The target is a DUF6711 family protein from Lactococcus lactis subsp. cremoris.

Target sequence: MCVYFYSIAPVIAQKTKLDIKWGPLSDSEVADILQRINQPFFVVIYPDPQIGRQRSKTFYAGDSTMPSYSWNDKFKAMKWENLSVNLIEK

Starting nanobody, numbered sequentially along the chain: EVQLVESGGGLVQAGGFLRLSCELRGSTLSYASVAWFRQAPGKEREFVAGMDSNGETFEFVKGRFTISRDNAKSTVYLQMSSLKPEDTAIYFCARLFPLDSRSAYYIAGYWGRGTQVTVSS

Predicted complex (target, then binder):
């Protein structure tokens, strides 16, 4: 087998997708997160297992969930629950 | 208004040293997460090194660049050593915002205007 097949993936260009889910958030925490990802594009630093270290890329927000606002017994407070976002490489 | 002002760039011979400075104005550095990025011509801006609010560092360019801070001077530094022509780029500092408190994920928020580093062979 030719070595060149192993070094080329010509059919599909891979883009990084980050699926981020948050635990319970305060009012200010959820607002800060949403304000930052509401930009068209933004730089994210993340741990990349393919290189074993932190790196950055430019992303946009794709699919997101609408968080719910409910009583959280652990914190004895109202919290924003179930925020999740897909971040897609630009 | 939050501002980051880089300085210390210039022309240096391969194998040389530079120390970049970034002054954070309009906010306190003591609890900030910060990073250095670089952008070579025709390439995307790339992460170089960062430091969280506790002083723990993380880096992309291993072994040659060291990030540090002086909270009293509101200044972040990048000590660059063993410089190579491929390190030629505009270097930017940025304020980072963690995506959550447990996360190794950050969004870069406030950016400086950058300082040019040119490494000649």

Every structure and outcome here is computed, and none has been measured.

## Positions 99 and 106

In the binder's CDR3, L99 packs against target W22 and hydrogen-bonds to it, while Y106 lies against target I45 and pairs with its backbone. What does L99R+Y106E do?

It is predicted to impair binding. R99 only grazes W22, and E106 keeps the backbone bond but loses the packing. Charges probably suit these nonpolar neighbours poorly.

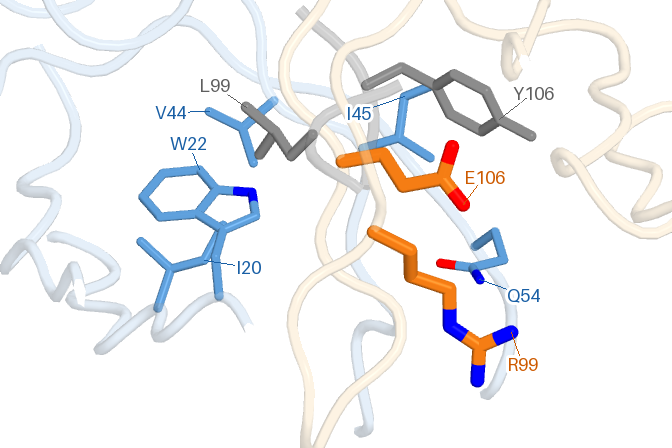
L99R+Y106E near target W22 and I45, with old side chains gray, new ones orange and target residues blue. These views use one predicted model apiece and draw its polar contacts as dashes; some don't hold up in repeat predictions, and the text doesn't count them.

## Positions 96 and 105

Also in CDR3, L96 touches target I45, and Y105 meets target L18, Y46 and P47. How does L96M+Y105E fare?

A large destabilization of the complex is predicted. M96 still reaches I45 and E105 trades L18 for target I20, but binder Y106 and A108 lose their packing. A carboxylate among hydrophobic residues may be costly.

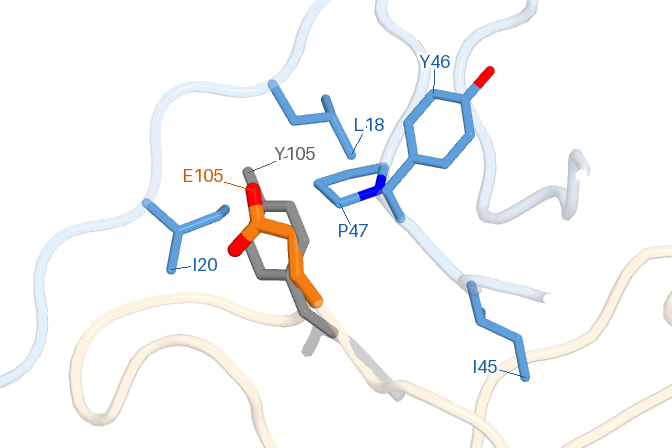
Y105E beside target L18, I20, Y46 and P47.

## Positions 35 and 106

A35, in CDR1, just brushes target I45, the partner of binder Y106. What follows from A35M+Y106I?

The pair is predicted to be very harmful, and no reliable binding mode emerges. Methionine may crowd the site, or isoleucine may be a poor substitute for a ring.

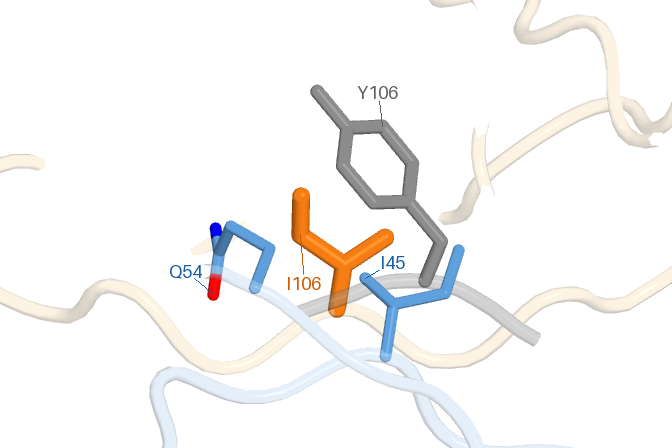
Y106I with target I45 and Q54.

## Positions 96 and 107

Binder L96 rests on target I45, and I107, in CDR3, on target R36 and F42. What happens with L96F+I107W?

Binding is predicted to be severely impaired. The nanobody finds no dependable placement, perhaps because the rings need more room than is available.

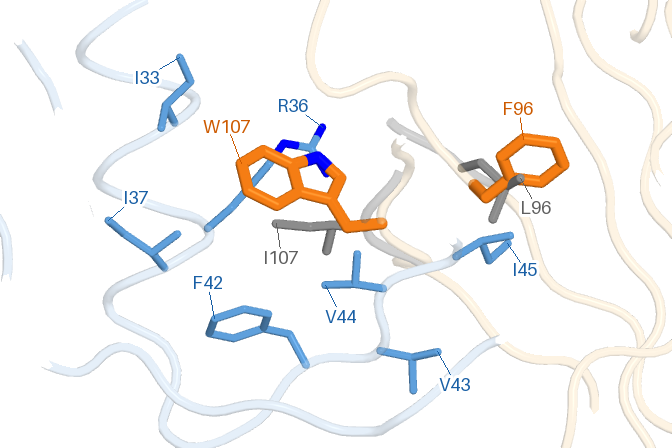
L96F+I107W among target R36, F42 and I45.

## Positions 32 and 97

A32, in CDR1, has no lasting target contact, while F97, in CDR3, leans on target R36. Does A32T+F97N matter?

It is predicted to be harmless, and the starting design remains the running best. T32 stays clear and N97 still meets R36, so that contact apparently needs no aromatic ring.

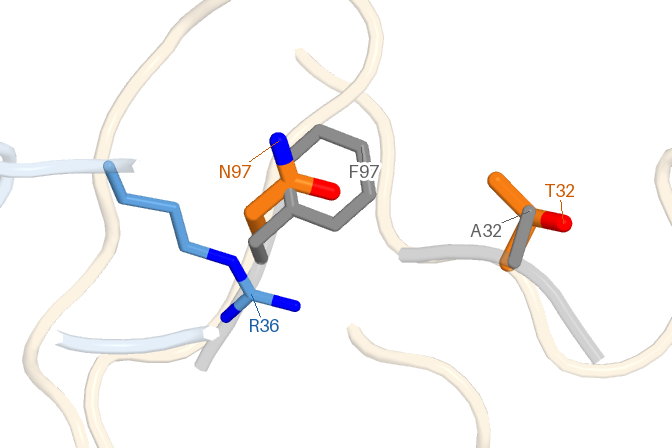
A32T+F97N with target R36.

## Positions 107 and 108

Next to binder I107, which contacts target R36 and F42, A108 packs on target V43 and pairs with its backbone. What about I107Y+A108M?

This candidate is predicted to destabilize the complex greatly, and its placement is uncertain. Added bulk could prevent the two backbones from approaching each other.

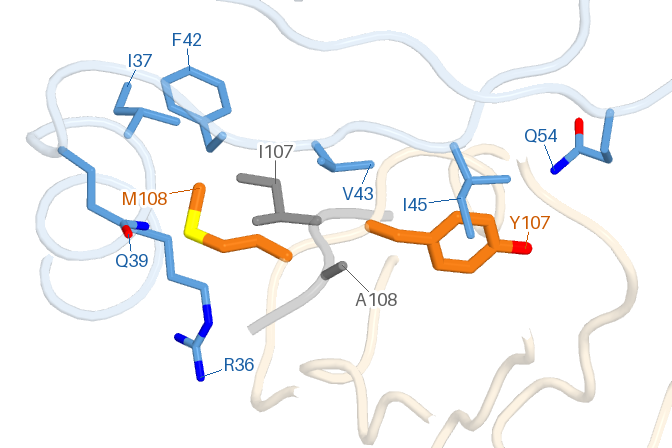
I107Y+A108M laid onto the earlier design's pose, near target R36, F42 and V43.

## Positions 105 and 107

Binder Y105 covers target L18, Y46 and P47, and I107 covers target R36 and F42. Where does Y105D+I107W lead?

It is predicted to impair binding sharply. W107 adds contacts with target W22, I33 and I37, but D105 retains only Y46, and binder Y106 slips off target I45. A wider footprint evidently guarantees nothing, and the acid may again be a liability.

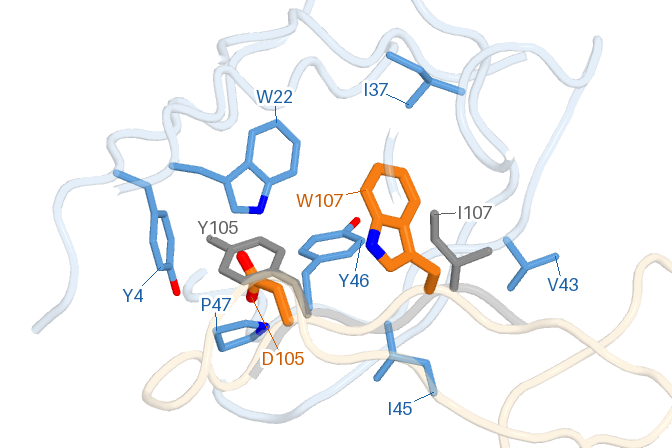
Y105D+I107W with target W22, I37, Y46 and P47.

## Positions 58 and 106

F58, in CDR2, touches target Q54, and binder Y106 holds target I45. What is the effect of F58L+Y106F?

Predicted binding is about the same, so neither mutation is kept. Both replacements preserve the old contacts, suggesting that the tyrosine hydroxyl contributes little.

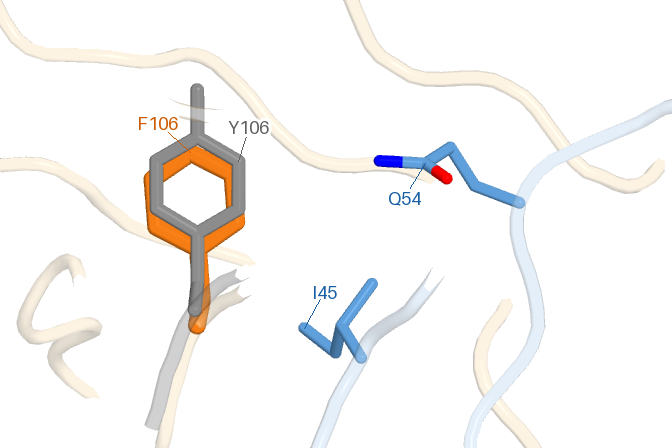
Y106F beside target I45 and Q54.

## Positions 96 and 99

Binder L96 sits against target I45, and L99 against target W22. How does the complex respond to L96F+L99V?

It is predicted to be strongly destabilized. F96 maintains contact with I45, but V99 loses both the packing and the hydrogen bond to W22. Valine may be too short, though phenylalanine has now featured in another large setback.

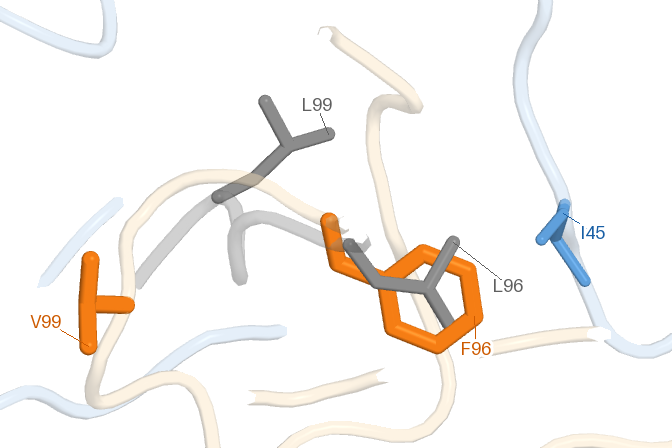
L96F+L99V near target I45, with the old binder laid onto the new pose.

## Positions 58 and 96

Binder F58 contacts target Q54, and L96 contacts target I45. What comes of F58G+L96I?

The mutations are predicted to be harmless, without displacing the running best. G58 gives up Q54, while I96 stays on I45. The ring at 58 looks dispensable, and isoleucine seems to fill leucine's space adequately.

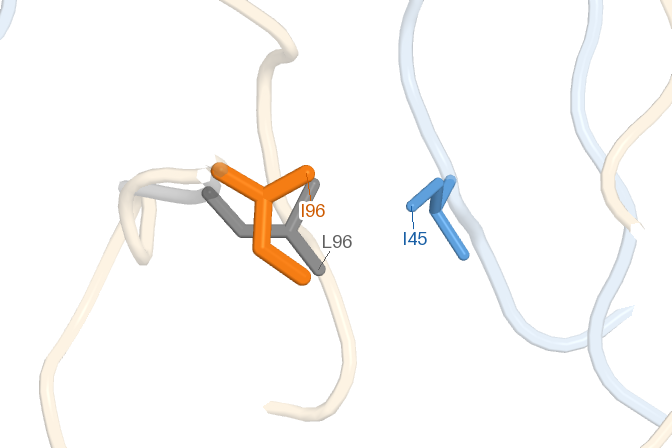
L96I against target I45.

## Positions 104 and 105

In CDR3, A104 touches target P47 and hydrogen-bonds through the backbone to target Q54, and Y105 spans target L18, Y46 and P47. How does A104I+Y105P compare?

The prediction is that it impairs binding. I104 touches P47 and Q54 without the hydrogen bond, and P105 reaches only Y46. Proline's constrained backbone may distort the loop.

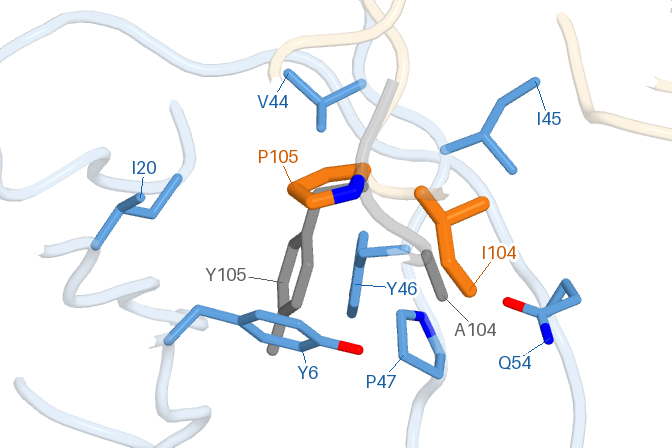
A104I+Y105P near target Y46, P47 and Q54.

## Positions 99 and 108

Binder L99 engages target W22, and A108 lies along target V43. What would L99M+A108Y do?

It is predicted to do great harm, leaving no convincing bound arrangement. Tyrosine may be too large beside the paired backbones, although methionine's share cannot be separated out.

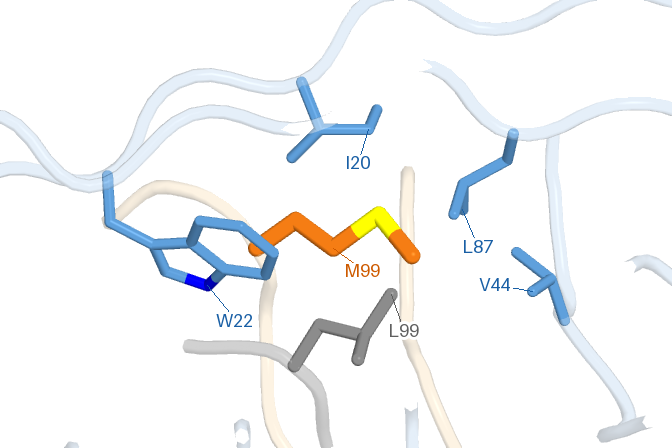
L99M with target I20, W22, V44 and L87.

## Positions 97 and 104

Binder F97 meets target R36, and A104 meets target P47 and Q54. Does F97V+A104M shift anything?

Binding is predicted to be essentially unchanged, and the starting design stays. V97 still contacts R36, while M104 leaves P47 but packs on Q54 and keeps the hydrogen bond. Both positions appear forgiving.

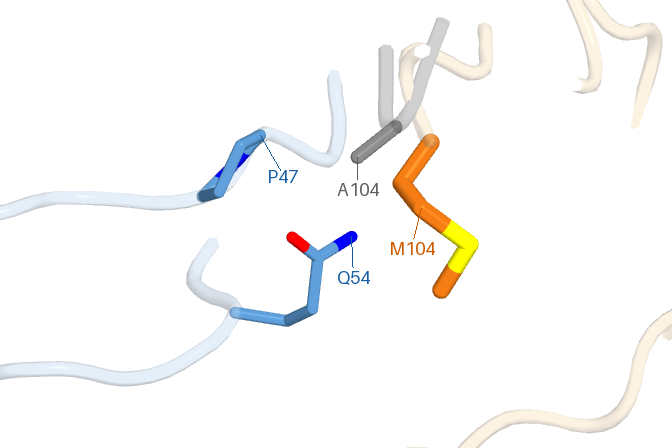
A104M beside target P47 and Q54.

## Positions 96 and 108

Binder L96 and A108 rest on target I45 and V43, respectively. What is expected of L96R+A108M?

The complex is predicted to be badly destabilized, with no trustworthy geometry. Burying arginine against I45 is probably expensive, and every long side chain tried at 108 has accompanied this same result.

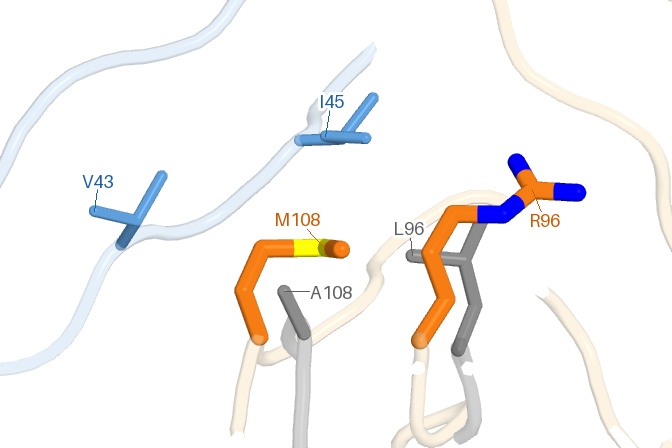
L96R+A108M with target V43 and I45.

## Positions 35 and 99

Binder A35 lightly touches target I45, and L99 holds target W22. How does A35V+L99I turn out?

It is predicted to be highly harmful. I99 keeps the W22 interactions and adds target I20, but V35 has no stable contact. Binder framework residue F47 also loses its packing on target I45 and R55 and its hydrogen bond to target S56. Enlarging 35 may disturb that framework surface.

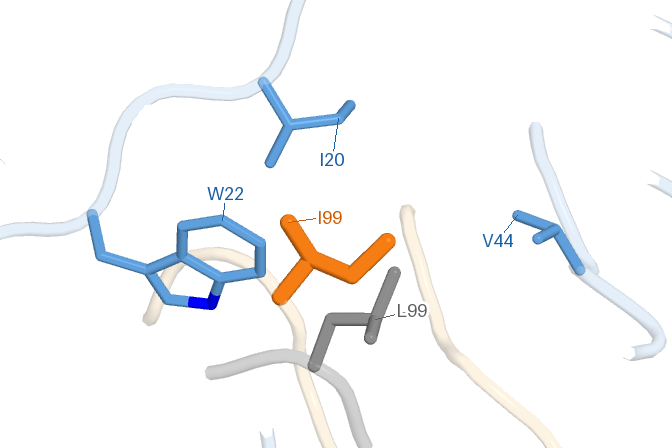
L99I among target I20, W22 and V44.

## Positions 108 and 109

Binder A108 pairs with target V43, while its neighbour G109 makes no persistent contact. What does A108V+G109A bring?

It is predicted to improve binding and becomes the running best. V108 preserves the backbone pairing and packing, A109 grazes target R36, and binder F97 gains target D32 and I33. Valine favors extended strands and alanine is less flexible than glycine, so either could steady the loop.

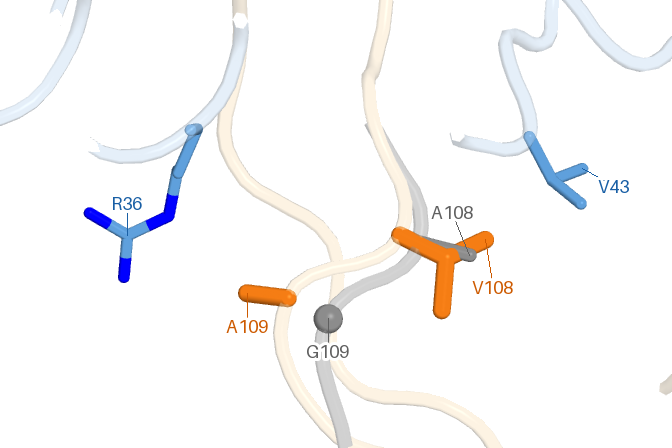
A108V+G109A beside target R36 and V43.

## Positions 96 and 107 again

In the new running best, L96 packs on target I45, and I107 on target R36 and F42. What results from L96V+I107A?

This pair is predicted to destabilize the complex. V96 hardly reaches I45, and A107 loses F42 and only skims target R36, V43 and V44. The shorter side chains probably leave gaps.

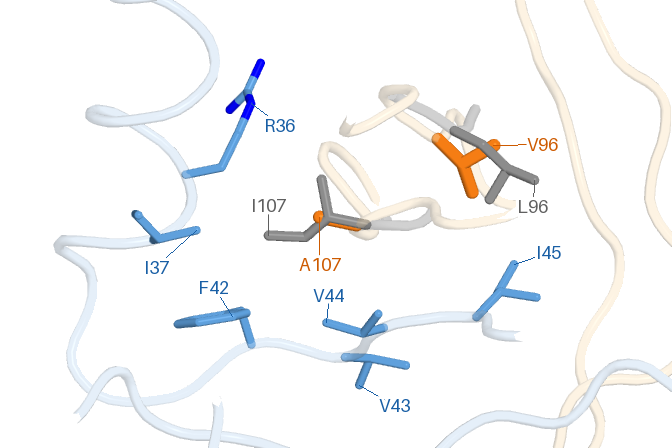
L96V+I107A near target R36, F42 and I45.

## Positions 103 and 105

S103, in CDR3, has no regular partner, while binder Y105 lies on target L18, Y46 and P47. What does S103R+Y105I change?

It is predicted to be helpful, and both mutations join the running best. R103 hydrogen-bonds to the backbone of target D19. I105 makes only light contacts, with target L18, I20 and V44 through P47, and binder A104 and Y106 lose their packing on P47 and I45. The new bond may outweigh those losses, but neither mutation is tested alone.

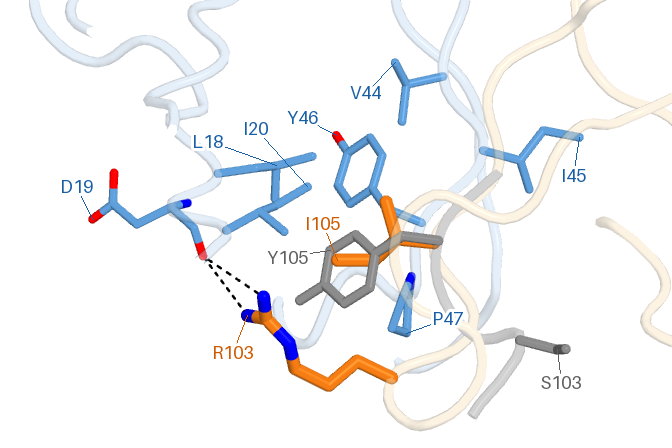
S103R+Y105I with target L18, D19, I20, Y46 and P47.

## Positions 52 and 107

D52, in CDR2, stays clear of the target, and binder I107 contacts target R36 and F42. What about D52T+I107L?

It is predicted to be harmless but brings no clear gain, so it is not carried forward. T52 remains out of contact and L107 keeps both partners, while binder L99 shifts its packing from target W22 to V44. Similar size probably explains leucine's fit.

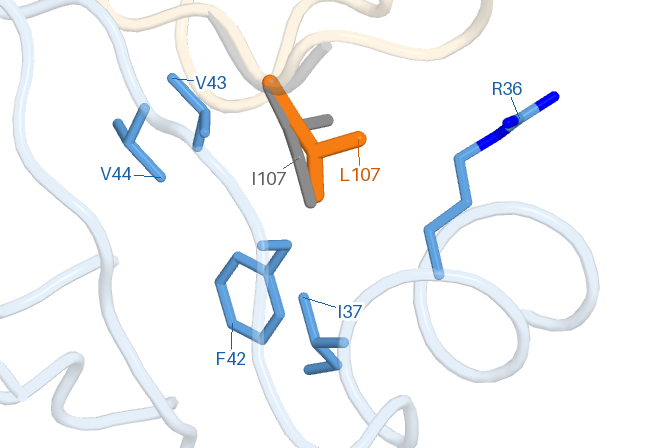
I107L among target R36, I37 and F42.

## What this target wants

The overall best carries S103R+Y105I+A108V+G109A. It is predicted to bind far better than the starting design, with a confidently modelled interface.

Final sequence: EVQLVESGGGLVQAGGFLRLSCELRGSTLSYASVAWFRQAPGKEREFVAGMDSNGETFEFVKGRFTISRDNAKSTVYLQMSSLKPEDTAIYFCARLFPLDSRRAIYIVAYWGRGTQVTVSS

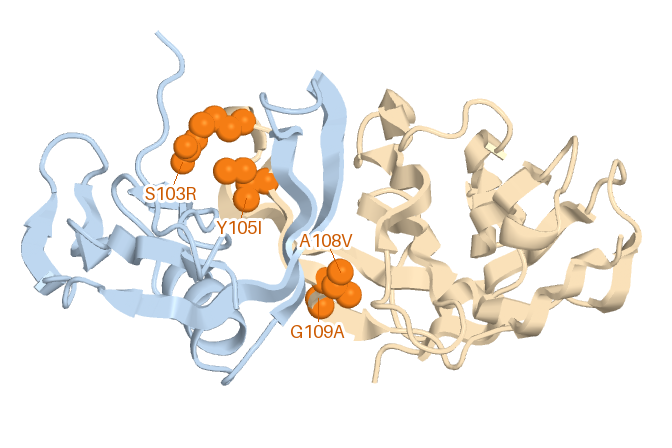
The final complex, with the target pale blue, the binder pale orange and side chains that differ from the start as orange spheres.

The predictions favor a CDR3 that pairs its backbone with a target strand, binder 106 with I45 and binder 108 with V43. Binder framework residues F37, F47, F60 and W111 support it by covering target V43, I45 and R53 through S56.

Side chain size appears to matter most. On the binder, the predictions favor leucine or isoleucine at 96 and 107, tyrosine or phenylalanine at 106, and the original leucine at 99, facing target W22. They also favor valine at 108 with alanine at 109, and arginine at 103, reaching target D19, with isoleucine at 105. Positions 32, 52, 58 and 97 tolerate the changes tried.

They disfavor enlarging binder A35, placing rings at 96 or 107 or long side chains at 108, shrinking 96 and 107 together, and putting charges at 96, 99, 105 or 106. Because all mutations come in pairs, each single-position preference remains an inference.